The starting design was a 71-residue minibinder of two helices, modelled against an HTH cro/C1-type domain-containing protein from Eubacteriales. All structures and outcomes described here came from prediction, not measurement, and real binding may differ.

Target sequence: MERFGVKLRQLREDKGLTQQEFASLLDMNRATISHYESNLSYPCADVLVKMANFFHVSVDQLLGRSGISVDVFDGLTEEQIQSVQEIMRQYRDMNHRLSQYEHSHCES

Starting design: GDKEIIEELKEMLIEAQRLLKRAMKHFGELLKTNSDPTVAKIIRILMKIIFRPHENFVRRILKLIEELEEQ

In silico complex, binder last:
């Protein structure tokens, strides 16, 4: 996963954090972060989720597996990304509610 | 009853319109303050992801309301 180490470093640097500061925030040591960014080791699933939550990205975005997710949010601030994601969640919730009424109506 | 369902659907329509207005304001300001072609491309893609579901949502609500009112 060559893209993971580069993506992790980019996300960390975009927040203005040193490796030491980032490691402290995740309750890890700096050497572990350095190894992740250099692709010398790969985090376990629970650590990937912590990182994704910290940066407000999906695990797929963190792994660099979704080009559209990375490209879509490029150039946006964290606040702007959160705002877009909240809007998308609200549409998803409303569509779910509407589908329940459509299904119920069809059965009567 | 059907009248309660219709009122809830109308409330959902109003909520969707408010959400679209917030999205339009947000993306509109990003377009005005940013000349970077990459960001503009991102914003246009996001508007497509938001606008298309919104139009479908509105169409479905109005169709269901019309069907319930014709009963």
């Amino acid at each position: 996963m060559e893209r993971f180490g580069v993506k992790l470093r980019q996300l960390r640097e975009d927040k203005g954090l040193t490796q030491q500061e980032f490691a402290s925030l995740l309750d890890m040591n700096r050497a572990t972060i350095s190894h992740y960014e250099s692709n010398l080791s790969y985090p376990c699933a629970d650590v990937l989720v912590k990182m994704a939550n910290f940066f407000h990205v999906s695990v797929d975005q963190l792994l660099g597996r979704s080009g559209i997710s990375v490209d879509v949010f490029d150039g946006l601030t964290e606040e702007q990304i959160q705002s877009v994601q909240e809007i998308m969640r609200q549409y998803r919730d409303m569509n779910h509610r509407l589908s329940q009424y459509e299904h119920s109506h069809c059965e009567s | 009853g059907d009248k309660e369902i219709i009122e809830e659907l109308k409330e959902m329509l109003i909520e969707a319109q408010r959400l679209l207005k917030r999205a339009m304001k947000h993306f509109g300001e990003l377009l005005k303050t940013n000349s970077d072609p990459t960001v503009a491309k991102i914003i246009r893609i996001l508007m497509k992801i938001i606008f298309r579901p919104h139009e479908n949502f509105v169409r479905r609500i109005l169709k269901l309301i019309e069907e319930l009112e014709e009963q």

Both binder helices lay along the target's C-terminal helix. Binder L19, A23, F27, L46, I50 and F57 covered a largely nonpolar stretch from target V84 to L98. Binder E8 and E15 formed salt bridges with target R97, while binder R60 reached target N95, S99 and E102. Each design below mutated the running best, initially this starting design, and was compared with it.

I5Q/E8K ranked lower. Binder I5 and E8 had both packed against target Y101, and E8 had also hydrogen-bonded to it and paired with target R97. The mutant could not be placed reliably. A more polar side chain on the aromatic ring, or a positive charge near the arginine, might have been responsible.

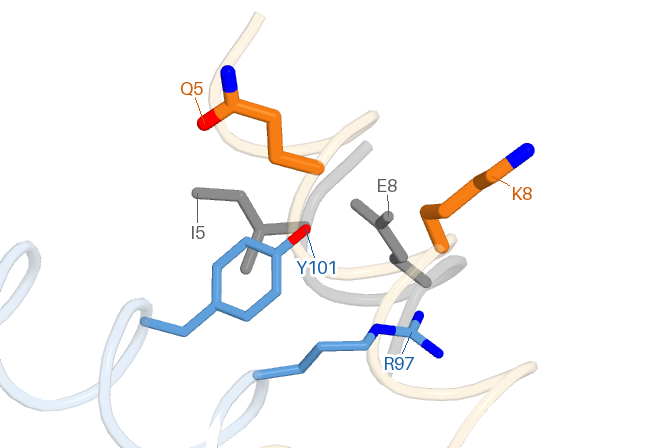
I5Q/E8K beside target R97 and Y101, with the designs superimposed, old side chains in gray, new ones in orange and target residues in blue. In every panel, a dashed line is a polar contact in that particular model; only those that persist from model to model count as bonds in the text.

P53I/E67S outperformed the starting design in silico and became the running best. Binder P53 had made no steady contact, whereas I53 packed against target Y91; S67 gave up the glutamate's marginal contact with target H105. Binder H26 also gained a hydrogen bond to target S83. Added nonpolar contact and removal of a proline from helix 2 were plausible benefits, although neither mutation was tested alone.

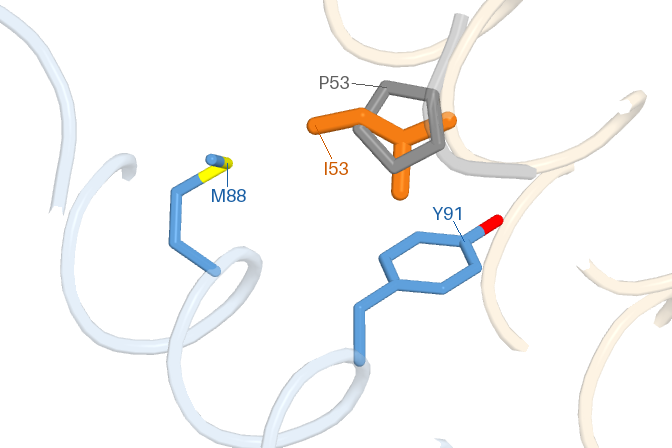
P53I near target M88 and Y91, with the designs superimposed.

E8A left predicted binding about the same and was not kept. In the running best, binder E8 only packed against target Y101, and alanine scarcely reached the ring. The glutamate therefore appeared dispensable.

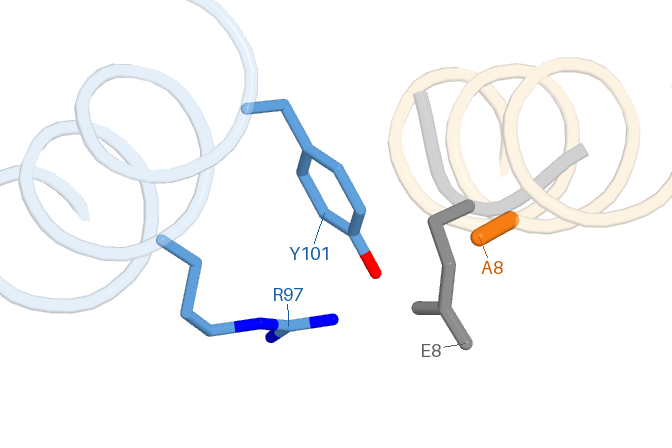
E8A beside target R97 and Y101.

With L19Y, computed binding went down. Binder L19 had rested against target Q90 and Y91 in the middle of the interface, and no dependable pose emerged with tyrosine. Its larger, hydroxyl-bearing ring probably fitted poorly there.

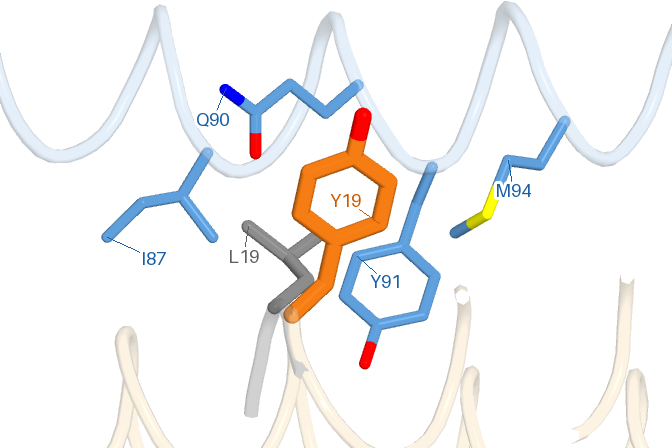
L19Y among target I87, Q90, Y91 and M94.

D2R ranked level with the running best and was set aside. Neither side chain, near the binder's N-terminus, touched the target consistently, which may explain why reversing the charge mattered little. Binder M12 lost its contact with target Y101 at no evident cost.

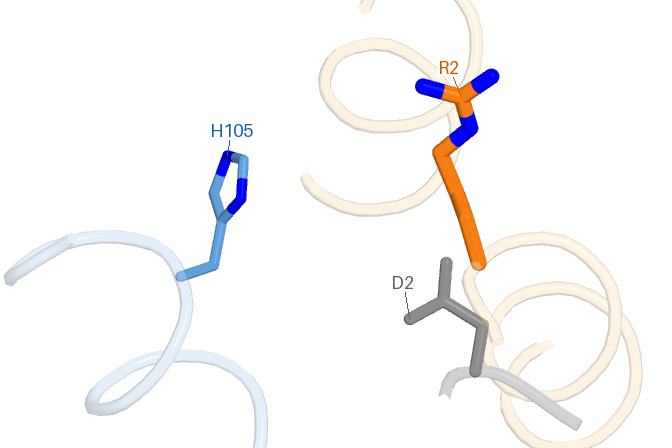
D2R and target H105.

Predicted binding was weaker for I50E/R52A, whose placement on the target was uncertain. Binder I50 had packed against target I87 and M88, and binder R52 against target V49. A carboxylate on that nonpolar patch was a likely liability, but shortening the arginine could have contributed.

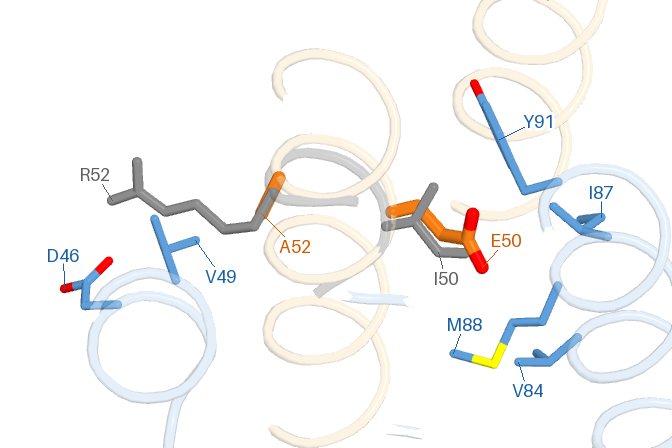
I50E/R52A with target V49, V84, I87, M88 and Y91.

I50F/L64E underperformed in silico. It replaced the binder isoleucine on target I87 and M88 with a bulkier ring, and the binder leucine on target Y101 and E102 with an acid. The model settled on no clear arrangement, so crowding at position 50 and charge repulsion at position 64 both remained possible causes.

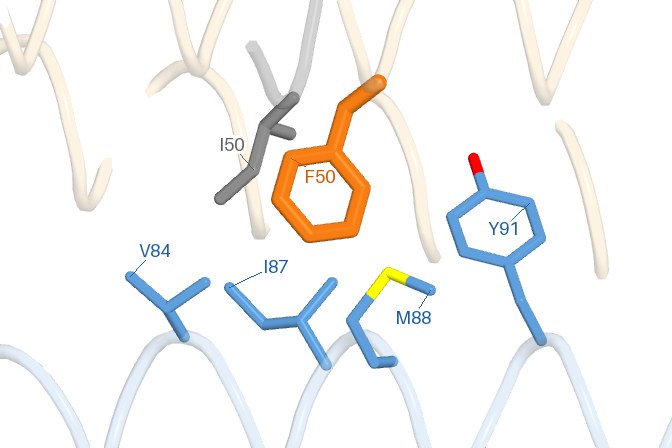
I50F among target V84, I87, M88 and Y91.

L9E/K63R also ranked lower. Binder L9 had packed on target Y101, while binder K63 had no regular partner. The mutant's contacts could not be assigned, but exchanging a contacting leucine for a charged residue seemed more disruptive than swapping one basic residue for another.

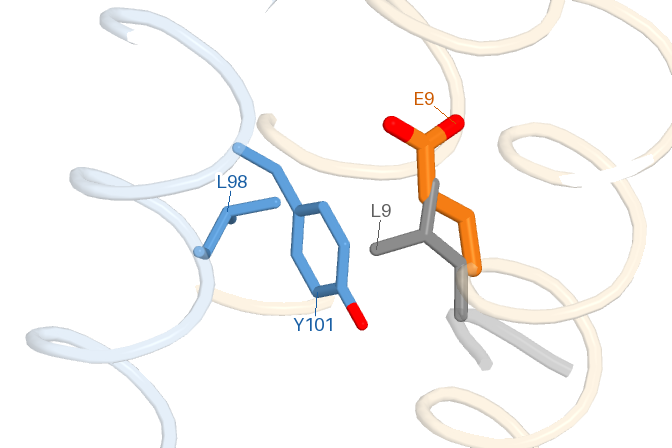
L9E near target L98 and Y101.

I5F/R60T weakened predicted binding and yielded no trustworthy pose. Binder R60 had hydrogen-bonded to target N95 and S99, packed on target L98 and formed a salt bridge with target E102. Threonine is short and uncharged, and presumably could not sustain this network. The larger ring replacing binder I5 on target Y101 may also have mattered.

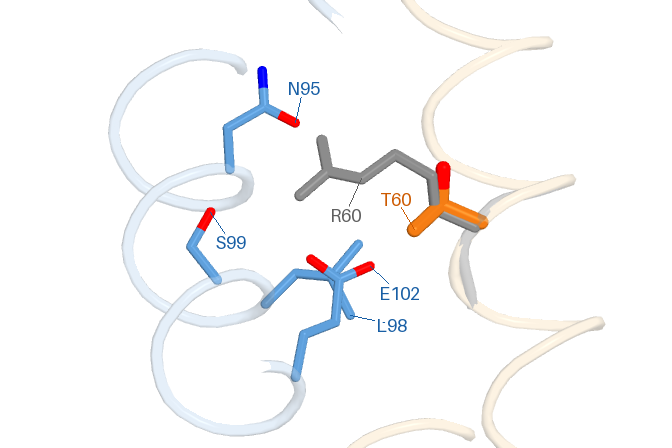
R60T with target N95, L98, S99 and E102, with the designs superimposed.

Computed binding fell with L46K. Binder L46 had sat against target F73 and V84, and the lysine mutant had no well-defined position on the target. This single mutation suggested that the hydrophobic patch tolerated a charged side chain poorly.

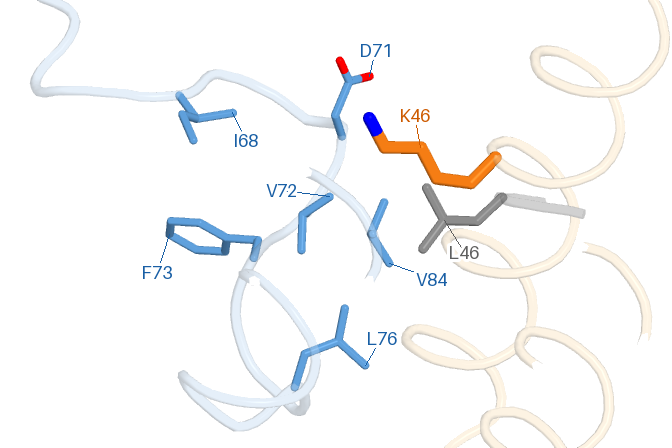
L46K among target V72, F73, L76 and V84.

L19Q ranked below the running best. Glutamine is close in size to the binder leucine that packed on target Q90 and Y91, yet it too left the pose unresolved. Together with the tyrosine result, this suggested that the site favored a side chain both moderate in size and nonpolar.

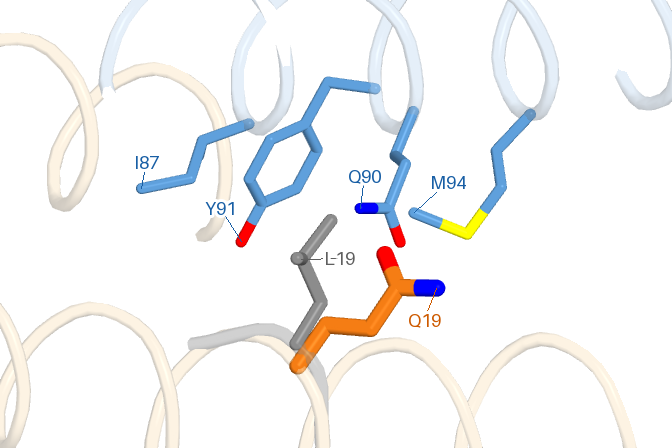
L19Q among target I87, Q90, Y91 and M94, with the designs superimposed.

D2E/L30F made no appreciable difference in silico and was not retained. Binder position 2 stayed free of steady contacts, and F30 packed on target Q80 as leucine had. Binder H26, one helical turn away, lost its hydrogen bond and packing with target S83, possibly offsetting any benefit of the larger ring.

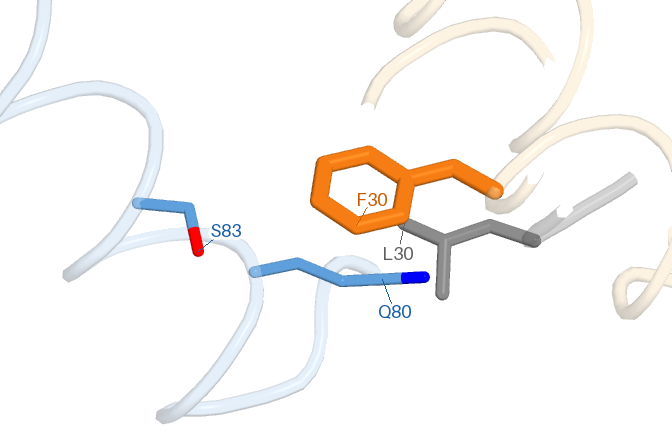
L30F beside target Q80 and S83.

Predicted binding was essentially unchanged by E15D, which was not carried forward. Binder E15 had formed a salt bridge with target R97, whereas the shorter aspartate only grazed target M94 and R97. That salt bridge apparently contributed little.

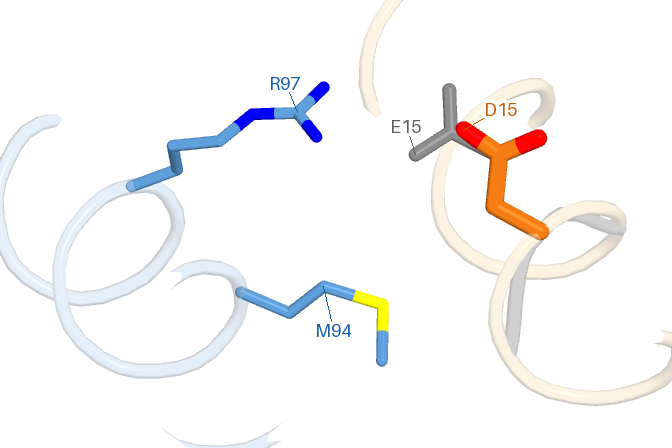
E15D near target M94 and R97, with the designs superimposed.

M12W/R60Y ranked far lower. Binder M12 had lain against target R97, L98 and Y101, and binder R60 had made the polar network around target N95, S99 and E102. No credible complex was obtained. Tryptophan may have been too bulky for the methionine's site, and tyrosine could not supply the arginine's charge, but their effects were not separated.

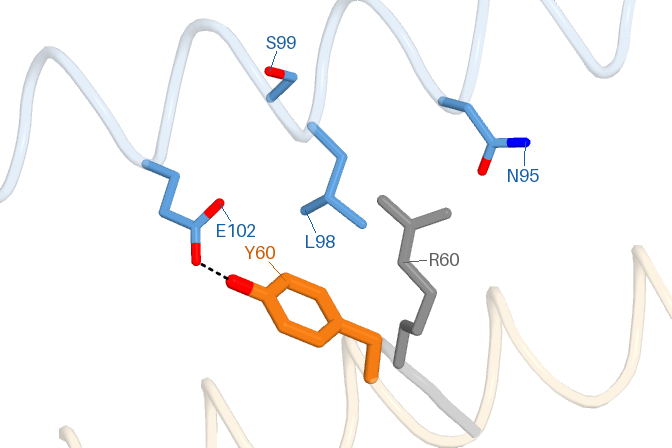
R60Y with target N95, L98, S99 and E102.

Computed binding went up with E8P/H26M, the next running best. Binder H26 had contacted only target S83; M26 gave up that hydrogen bond but packed on target S83, V84 and I87. Binder P8 touched target Y101 as glutamate had, and binder L19 regained contact with target I87, lost after P53I/E67S. Wider hydrophobic coverage by methionine was a plausible explanation, though the proline could have shared in the gain.

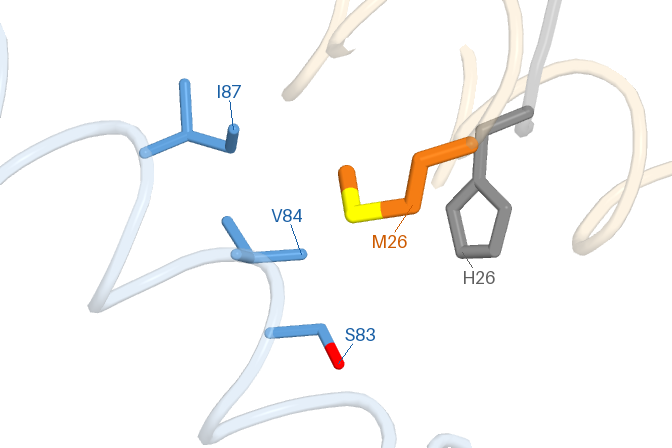
H26M against target S83, V84 and I87.

L30F, this time alone, strengthened predicted binding and was kept. Both binder side chains packed on target Q80, and the only other change was a lost contact between binder I43 and target L76, so the contacts did not explain the gain. The ring may have fitted better beside binder M26 than beside the histidine present in D2E/L30F.

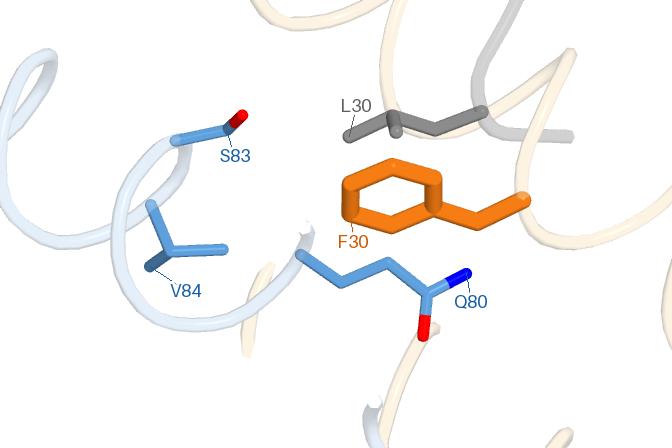
L30F near target Q80, S83 and V84.

E15V/F30L underperformed the running best in silico. Binder V15 packed on target M94 in place of the salt bridge to target R97, while L30 still touched target Q80 and binder I43 returned to target L76. Because F30L reversed the preceding gain, it could have accounted for the decline without any harm from valine.

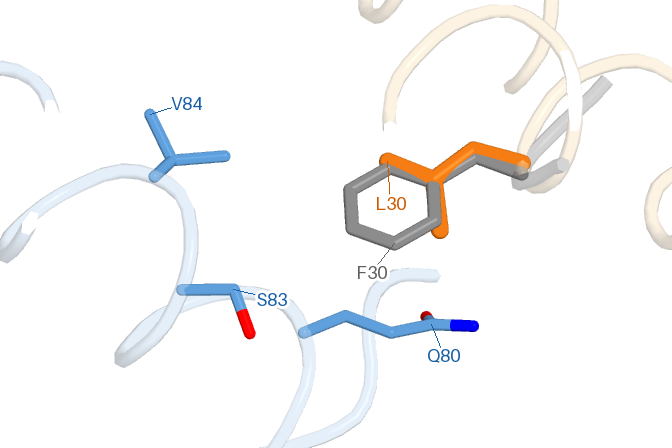
F30L near target Q80, S83 and V84.

N56E/F57Y ranked about the same, and the running best stood. Binder Y57 preserved the phenylalanine's packing on target M94, N95 and L98, so the added hydroxyl seemed tolerated. Binder E56 lost the asparagine's faint contact with target N53, and binder A16 no longer touched target M94.

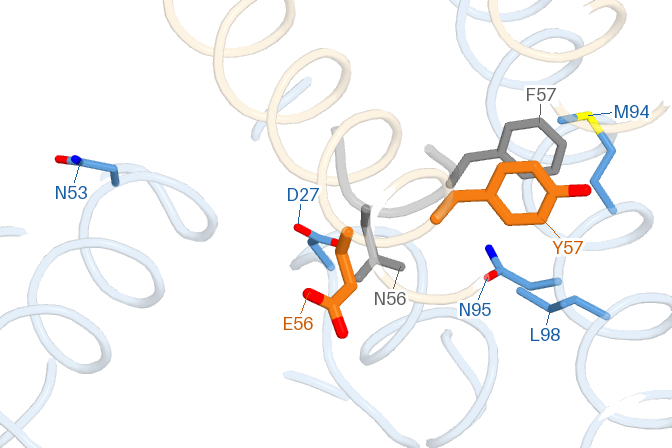
N56E/F57Y with target N53, M94, N95 and L98.

I42N/L64F ranked higher and was adopted. Binder I42 had packed on target D74 and L76; N42 instead hydrogen-bonded to the backbone of target D71 and D74 and packed on target V72. Binder F64 kept the leucine's partners, target Y101, E102 and H105, while binder D2 gained contact with target H105 and binder I45 with target V72. An amide suits accessible backbone groups, and a ring suits aromatic neighbors, so either mutation might have helped.

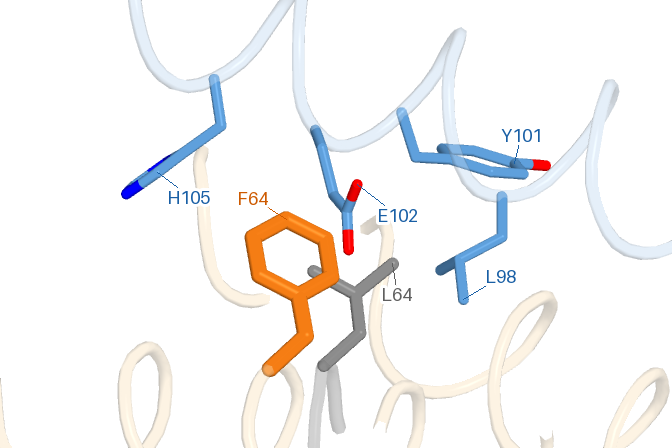
L64F with target L98, Y101, E102 and H105.

The best design overall thus carried E8P/H26M/L30F/I42N/P53I/L64F/E67S. It ranked far above the starting design, and its interface was predicted with confidence.

Final design: GDKEIIEPLKEMLIEAQRLLKRAMKMFGEFLKTNSDPTVAKNIRILMKIIFRIHENFVRRILKFIESLEEQ

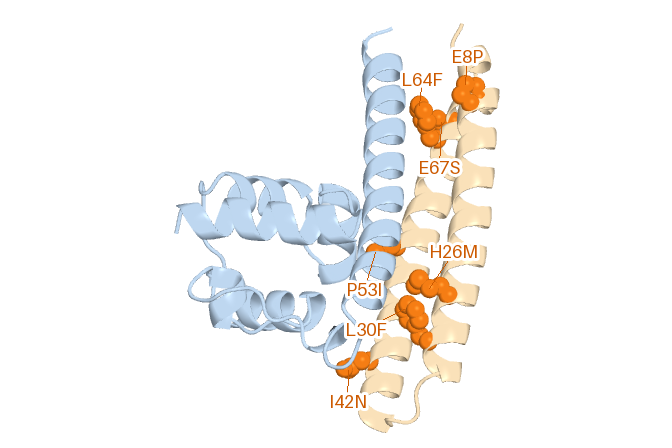
The whole final complex, with the target in pale blue, the binder in pale orange and side chains that differ from the start as orange spheres.

Taken together, the predictions favored a continuous nonpolar face along the target's C-terminal helix. The clearest preferences were leucine at binder position 19, against target I87, Q90 and Y91, and a hydrophobic residue at binder position 46, against target V72, F73 and V84. Phenylalanine at binder position 30 helped when M26 was present. Paired mutations gave less direct support for binder M26 and I50 around target I87, binder I53 on target Y91, and binder I5, L9, M12 and F64 around target Y101. Either phenylalanine or tyrosine served at binder position 57.

The favored polar groups, also inferred from pairs, were binder R60 at target N95, S99 and E102, and binder N42 at the backbone of target D71 and D74. Binder positions 2 and 8 were permissive, and the salt bridge from binder E15 appeared optional. The predictions argued against lysine at binder position 46 and tyrosine or glutamine at 19 and, more tentatively, against acids at 9, 50 and 64, bulky rings at 12 and 50, and replacing the arginine at 60.